Substitutions in a helical minibinder against a Eubacteriales carbohydrate binding domain protein

The starting design was a 90-residue minibinder that laid two helices against a carbohydrate binding domain protein from Eubacteriales. Nothing was measured experimentally: all structures and binding effects here are computational predictions.

Target sequence: MSFNSHDCETVSMKEAQEQEKNNPVTQIAAAASIAFVVLAEGGQIDDVTATENVEQFAPWAYPIAYKKGNIRRYGSDLYRCNQDHTSQADWTPAAAASLWSKIGDPTEEWPEWSQPVGAHDAYNAGAKVSHNGKHWTSDVASNVWEPGVYGWTEVTA

Starting binder sequence: SEELRRILRRLGEVLRQRQTILGGLEKNLAMARRLYADPEVSEEKKAKVAKAGKWLERIIREQLEDIAETLQLIAAIEQHLAEEEAAAAS

Computed backbone of the complex, before any changes:
């Protein structure tokens, strides 16, 4: 009986894939990827670093309930979700500029302020927001303050 | 290995960002405490400052836990790298 290279190659690849899945390093890599993506989705990773790690982000899919800030891969680019929605086939990141902003392009100038949920989505110094019909820039890093209370300077014409 | 070093580099970026965020949160908590104690700050503003202060205390605790987790993952990868170096030397 002779070995068929096709059969041997198939079995070897399957065993390697299963060994990779059970590898403790693979589990650490998954945890590191999750932490990196959470920080990026909160705006704590600059666009260059995020783009250098495109493979860490899940591809855009439908139907998926996306939340504002979620980052997904579409084609060779990364897109940030602008507002909560459930995706549809026709609303691709490239076609739906109201729902998605391409990472690396100029961002929406004054997105509406929202209360940070945690450390990962606190506002950076210099961040621009709209709040109560006014435009504000952040004076402080890790800004969790409501504009008008502290840490935000109103921009006037 | 190259894979292990890539994972370590990514964890290093996560750690650095979490530490930077922690520093900013601590400065904001100090400011919240200063504003709450300031008699020239209105009672309405003090209520919002107190809310922000409680929010900051919770977020800082959570950030410290995340930093500790990141350090544990880094130590684990460093152990795997050390084992690889020992095996290569023998």
């Amino acid at each position: 009986m002779s070995f068929n290279s096709h059969d041997c190659e198939t079995v070897s690849m399957k065993e390697a894939q299963e060994q990779e899945k059970n590898n403790p390093v693979t589990q650490i890599a998954a945890a590191a990827s999750i932490a990196f993506v959470v920080l990026a989705e909160g705006g704590q990773i600059d666009d260059v670093t995020a783009t250098e790690n495109v493979e860490q982000f899940a591809p855009w899919a439908y139907p998926i309930a996306y939340k504002k800030g979620n980052i997904r891969r579409y084609g060779s680019d990364l897109y940030r979700c602008n507002q909560d929605h459930t995706s549809q086939a026709d609303w691709t990141p490239a076609a739906a500029a109201s729902l998605w902003s391409k990472i690396g392009d100029p961002t929406e100038e004054w997105p509406e302020w929202s209360q940070p949920v945690g450390a990962h989505d606190a506002y950076n110094a210099g961040a621009k927001v709209s709040h109560n019909g006014k435009h504000w820039t952040s004076d402080v890093a890790s800004n969790v303050w409501e504009p008008g209370v502290y840490g935000w300077t109103e921009v006037t014409a | 290995s190259e894979e292990l070093r890539r994972i370590l580099r990514r964890l290093g970026e996560v750690l650095r960002q979490r530490q930077t965020i922690l520093g900013g949160l601590e400065k904001n908590l100090a400011m919240a405490r200063r504003l709450y104690a300031d008699p020239e700050v209105s009672e309405e503003k003090k209520a919002k400052v107190a809310k922000a202060g409680k929010w900051l205390e919770r977020i800082i605790r959570e950030q410290l836990e995340d930093i500790a987790e990141t350090l544990q993952l880094i130590a684990a990868i460093e152990q795997h790298l050390a084992e690889e170096e020992a095996a290569a030397a023998s």

Binder residues L4, I7, L11, V14, L73, I77 and H80 covered a largely hydrophobic helical surface running from target V25 to L39. Farther along, binder I21, L25, W55 and I59 met the target loops at Q115 to A119 and around S142, while binder N28, M31, L35 and V49 gathered around target W145 and Y150. Each step was compared with the template, meaning the best design up to that point. Below, residues belong to the binder unless identified as the target's.

Step 1. After L4->V + L56->K + R58->M, the binder was predicted to hold the target far more loosely than the template did. L4 had rested on target V25 and L56 on target V144, while R58 had hydrogen bonded to the backbone of target V117. The variant could not be placed reliably. Pressing a charged lysine against valine was a plausible cost, though not one tested separately.

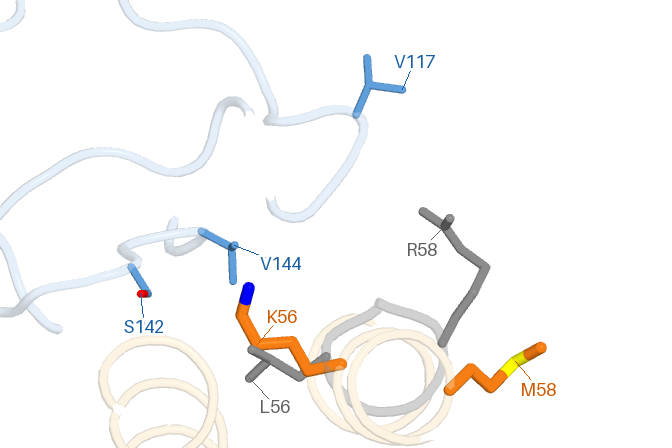
L56->K and R58->M overlaid on the template's pose near target V117, S142 and V144, with old side chains gray, new ones orange and target residues blue. In every panel, a dashed line is a polar contact in that particular model; a bond that most other predictions lack is treated as absent in the text.

Step 2. Given Q17->F + L35->F + L73->E, the variant was expected to fall far short of the template in binding. The original side chains had touched target Q44, target Y150, and target I28 and A31, respectively. No dependable binding arrangement emerged. Either a carboxylate facing the hydrophobic helix or crowding by the new rings could have been responsible.

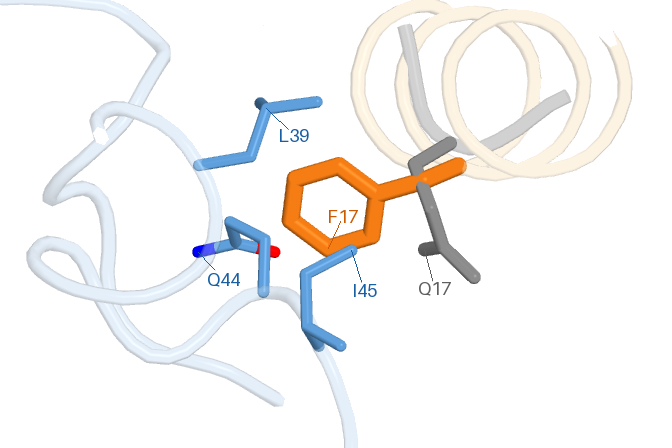
Q17->F overlaid on the template's pose, beside target L39, Q44 and I45.

Step 3. Put simply, W55->R made the modelled binder stick more tightly. Tryptophan had lain across target Q115, P116 and V117 and hydrogen bonded to that proline's backbone. Arginine touched only target Q115, but I59 now reached target V117. Removing the bulky ring may have let the loop sit better against the second helix. This variant became the template.

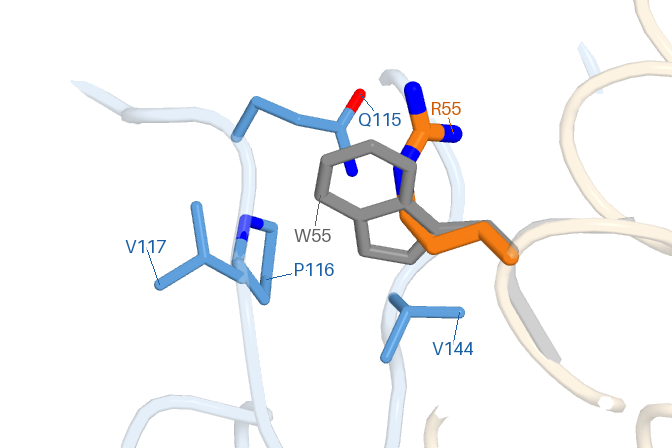
W55->R with target Q115, P116, V117 and V144.

Step 4. R18->W + I59->T + H80->R was computed to be strongly unfavorable for binding. W18 leaned on target A35 and L39, which arginine had only grazed, and R80 kept the histidine's contact with target V25. The smaller, more polar T59 stayed against target G118 and A119 but lost V117. Thinner hydrophobic cover of that loop may have hurt, although any of the substitutions could have contributed.

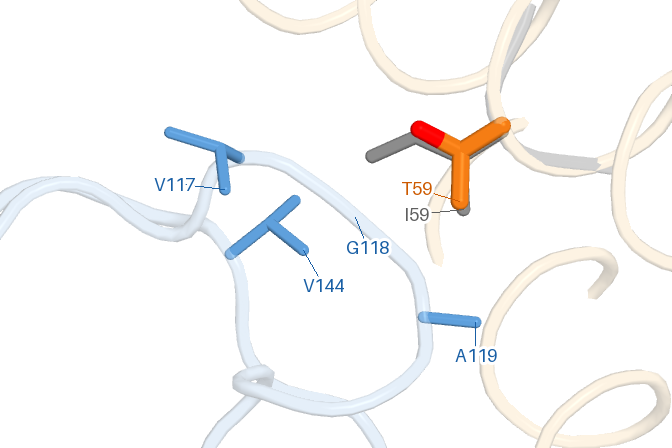
I59->T with target V117, G118, A119 and V144.

Step 5. After Q17->T + M31->W + R55->I, the predicted hold on the target was much looser than the template's. Position 17 moved from target I45 to L39 and Q44, and I55 still touched target Q115. M31 had contacted both target W145 and Y150, whereas W31 kept only the tyrosine and added a hydrogen bond to it. These modest shifts did not explain so large a loss.

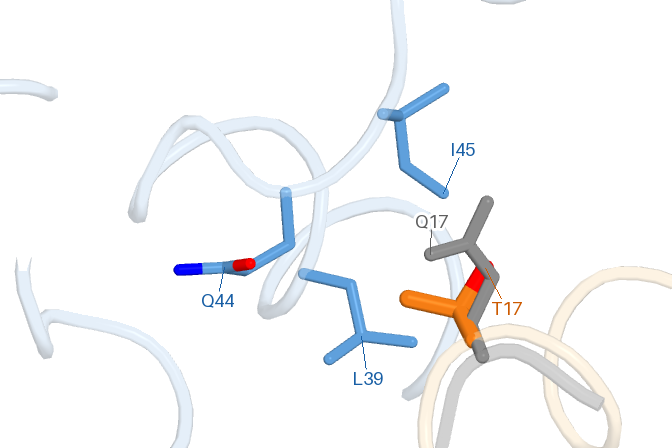
Q17->T beside target L39, Q44 and I45.

Step 6. Given L25->S alone, the variant was expected to bind far less well than the template. Leucine had sat against target S142, and with serine the complex had no reliable arrangement. Serine is small, polar and less inclined to form a helix, so the result suggested that hydrophobic bulk here helped seat the first helix against the loop.

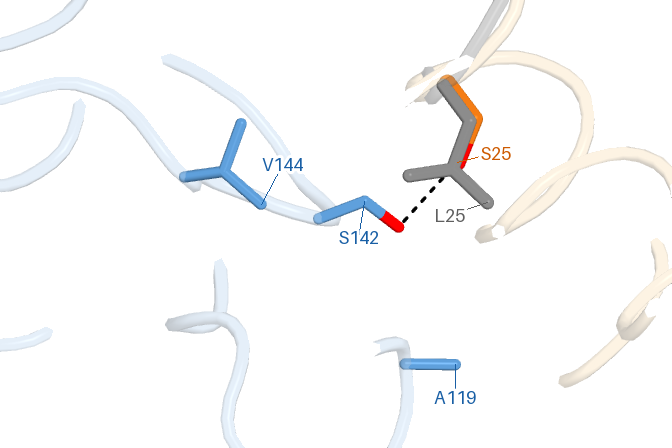
L25->S with target A119, S142 and V144.

Step 7. In short, M31->P made the binder stick less tightly in the prediction. Proline kept the contact with target Y150 but not W145. N28 also lost its hydrogen bond to the backbone of target S142, and L56 came away from target V144. Proline cannot donate a helical backbone hydrogen bond, so local distortion may have spread to these neighbors.

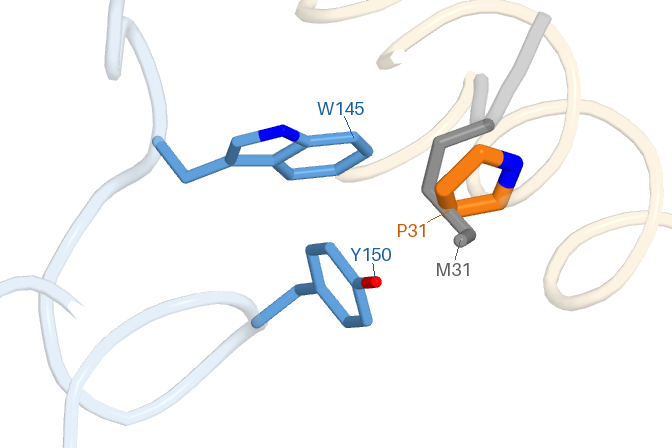
M31->P beside target W145 and Y150.

Step 8. For M31->F, the predicted effect on binding was unfavorable. Phenylalanine met target Y150 without keeping methionine's contact with target W145, and I59 slipped off target V117. A rigid ring seemed to fit beside these aromatic residues less well than a flexible chain.

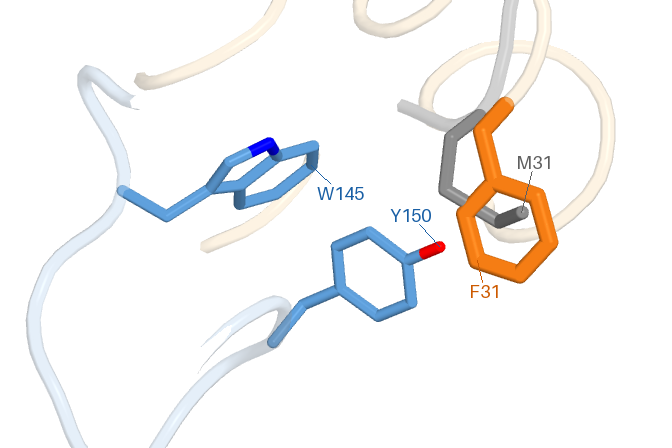
M31->F beside target W145 and Y150.

Step 9. After G24->T + M31->W + K45->F, the binder was predicted to grip far more loosely than the template, and its position on the target was uncertain. G24 had just brushed target A141 and S142, where a branched threonine may have lacked room. K45 had hydrogen bonded to the backbone of target V149, which a phenylalanine side chain cannot do. Position 31 again carried a ring, but the individual costs could not be separated.

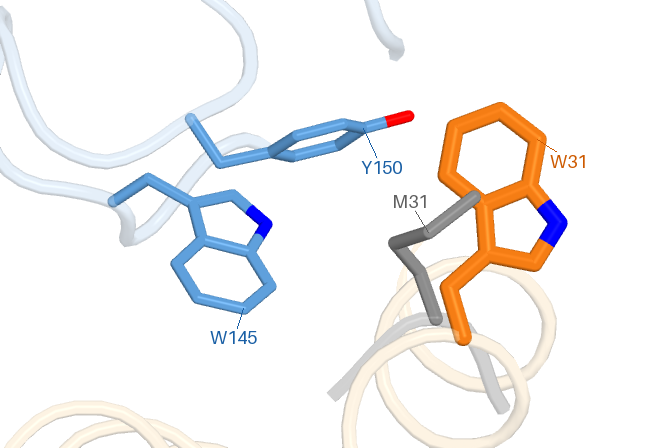
M31->W overlaid on the template's pose, with target W145 and Y150.

Step 10. Given R58->M, the variant was expected to roughly equal the template in binding. The hydrogen bond to the backbone of target V117 disappeared, methionine found no lasting partner, and L73 left target I28. That bond therefore appeared dispensable, which pointed to L4->V or L56->K as the likelier trouble in step 1. The template kept R58.

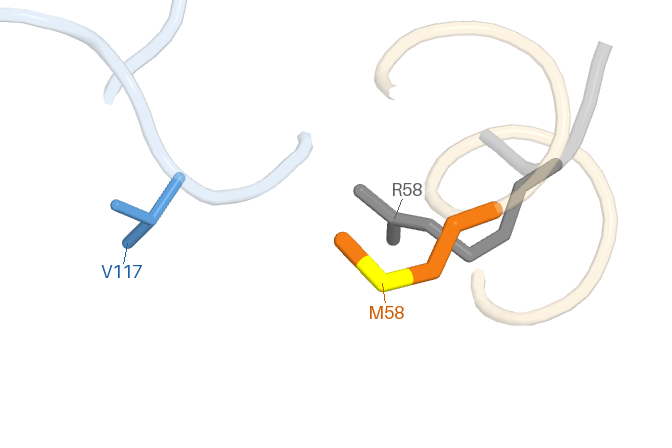
R58->M near target V117.

Step 11. Put simply, I59->K weakened predicted binding. Isoleucine had covered target V117, G118 and A119, whereas lysine only skimmed target A119 and S142. I21 lost its contact with target A119 and its backbone hydrogen bond to target S142, and L35 parted from target Y150, although K27 gained a backbone hydrogen bond to that tyrosine. Consistent with step 4, this uncharged stretch of loop seemed to prefer a hydrophobic partner.

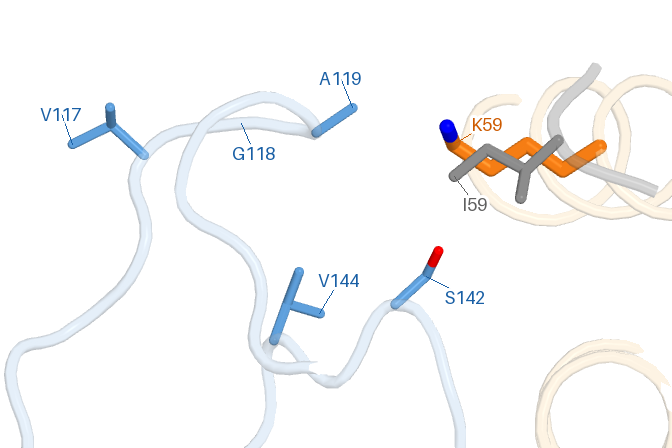
I59->K with target V117, G118, A119, S142 and V144.

Step 12. R55->D had essentially no computed effect on binding. Aspartate scarcely reached target Q115, where arginine had rested, and K45 lost its hydrogen bond to the backbone of target V149. Since reversing the charge was tolerated, the gain in step 3 probably came from exchanging tryptophan for a polar residue, whatever its charge. R55 was retained.

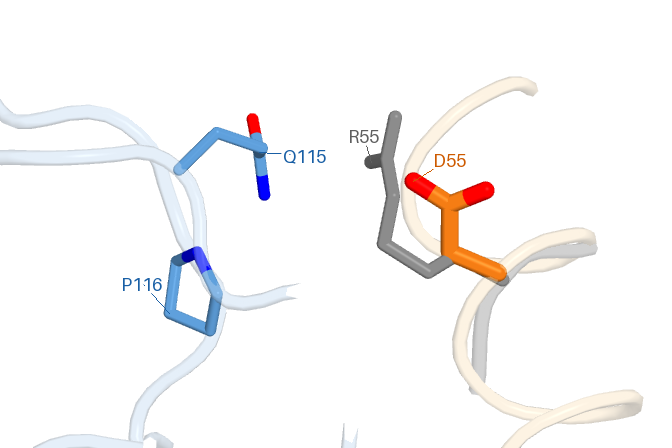
R55->D near target Q115 and P116.

Step 13. After E13->I, the binder was predicted to hold the target more tightly than the template did. Glutamate had made no persistent contact, while isoleucine lightly touched target F36, I45 and T49. Elsewhere, I59 lost target V117. The light new contacts explained the gain only partly, but a nonpolar side chain plausibly suited this mostly hydrophobic patch better than an acid. I13 joined R55 in the template.

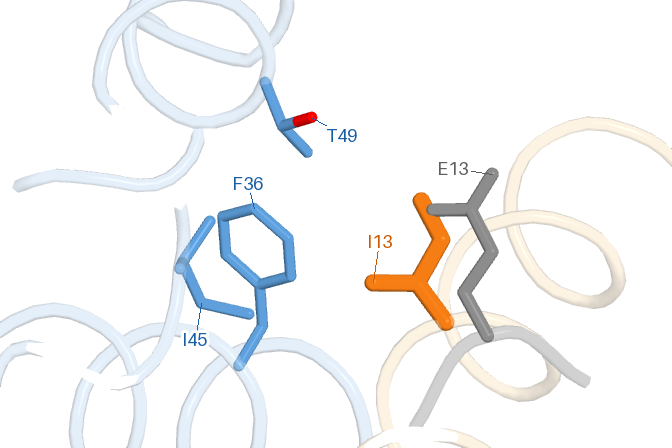
E13->I with target F36, I45 and T49.

Step 14. Given R10->I + Q17->T + K27->E, the variant was expected to surpass the template in binding. R10 had formed a salt bridge with target E55 and a hydrogen bond to target N53. I10 gave these up, kept target F36 and Q56, and also nestled against target A32 and N53. T17 traded glutamine's hydrogen bond to the backbone of target Q44 for contact with target L39. Position 27 had no stable contact before or after, and L73 lost target A31. Wider nonpolar coverage of the target helix may have outweighed the lost polar bonds, but no single substitution could be credited. All three were carried into the template.

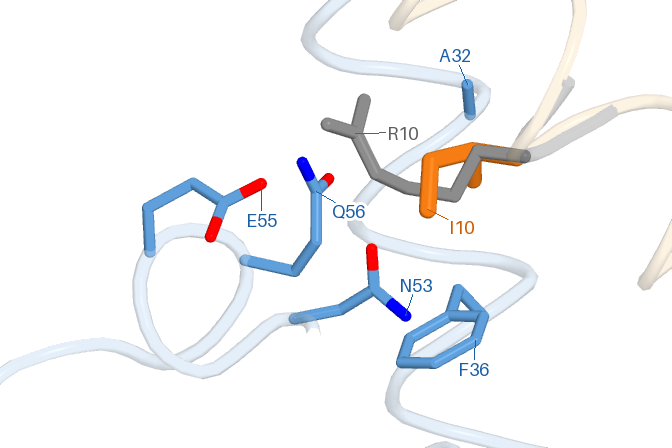
R10->I with target A32, F36, N53, E55 and Q56.

Step 15. Taken together, R9->Y + L25->H + L73->Y made the modelled binder stick less tightly. R9 had hydrogen bonded to target N53, while Y9 only grazed target E52 and N53. H25 remained against target S142, and Y73 touched target A31 as well as I28. Elsewhere, T17 reached target Q44, N28 settled against target W145 and K48 formed a salt bridge with target E146, while K45 lost its bond to target V149 and V49 left target W145. The contacts gave no clear explanation, although a cost for replacing L25 with a polar residue would agree with step 6.

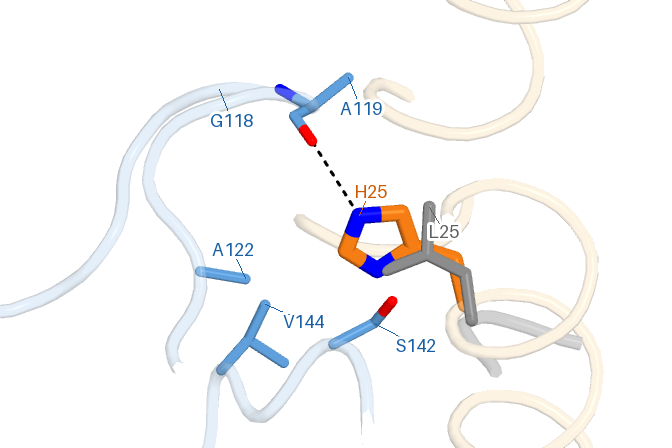
L25->H with target G118, A119, A122, S142 and V144.

Step 16. M31->E was predicted to be about neutral for binding. In this template methionine touched only target Y150. Glutamate preserved that contact and added a hydrogen bond to the tyrosine, and R6 gained a salt bridge with target E55. Set beside proline, phenylalanine and tryptophan, this suggested that a slender, flexible side chain mattered more here than hydrophobicity. M31 stayed in the template.

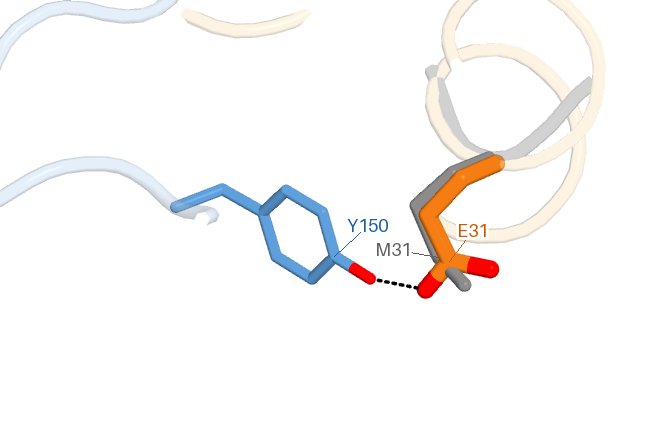
M31->E beside target Y150.

Step 17. After I77->A, the binder was expected to hold on about as tightly as the template did. Alanine hardly reached target I28, which isoleucine had covered. Meanwhile R18 gained contact with target L39, L73 with target A31 and H80 with target P24, perhaps making up for the missing bulk. The substitution was not carried forward.

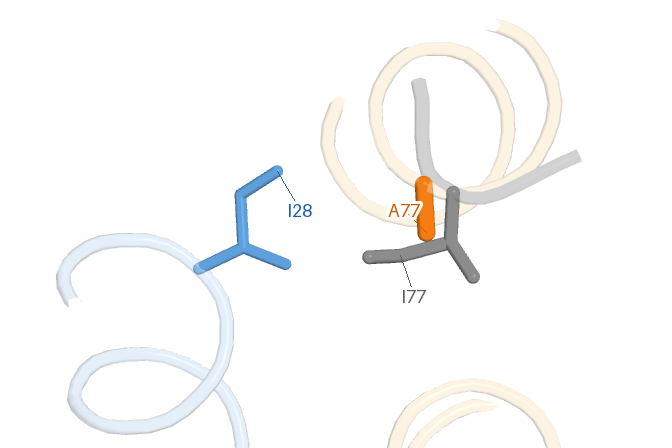
I77->A beside target I28.

The best design overall was the variant from step 14, carrying R10->I + E13->I + Q17->T + K27->E + W55->R relative to the start. It was predicted to bind far better than the starting design, with a confidently modelled interface.

Final binder sequence: SEELRRILRILGIVLRTRQTILGGLEENLAMARRLYADPEVSEEKKAKVAKAGKRLERIIREQLEDIAETLQLIAAIEQHLAEEEAAAAS

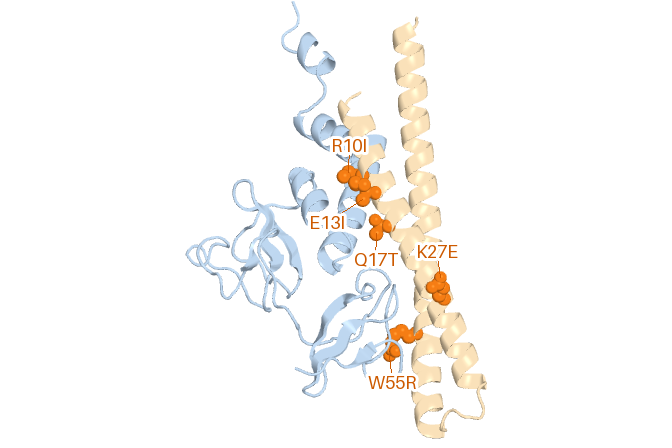
The whole final complex, with the target pale blue, the binder pale orange and the side chains that differ from the start as orange spheres.

Against this target, the predictions favored a nonpolar binder face along the helical surface from target V25 to L39. L4, I7, I10, L11, I13, V14 and L73 supplied it, with T17 at its edge. Isoleucine at 13 helped on its own, whereas I10 and T17 were supported only as a group with E27. At the target loops, the predictions favored aliphatic bulk at L25 and I59, a flexible chain such as methionine or glutamate at 31, and a polar residue of either charge at 55. I21 and N28, which hydrogen bonded to the loop around target S142, were never varied, so their importance remained untested. R58 and I77 could each be replaced with little predicted effect.

The predictions argued against serine at 25, lysine at 59, proline or an aromatic ring at 31, and tryptophan at 55. Charges at 56 or 73, added bulk at 24 and phenylalanine at 45 were also suspect, though tested only in combinations. Overall, they favored well-fitted aliphatic side chains on the target's nonpolar patches over simply adding hydrogen bonds or larger rings.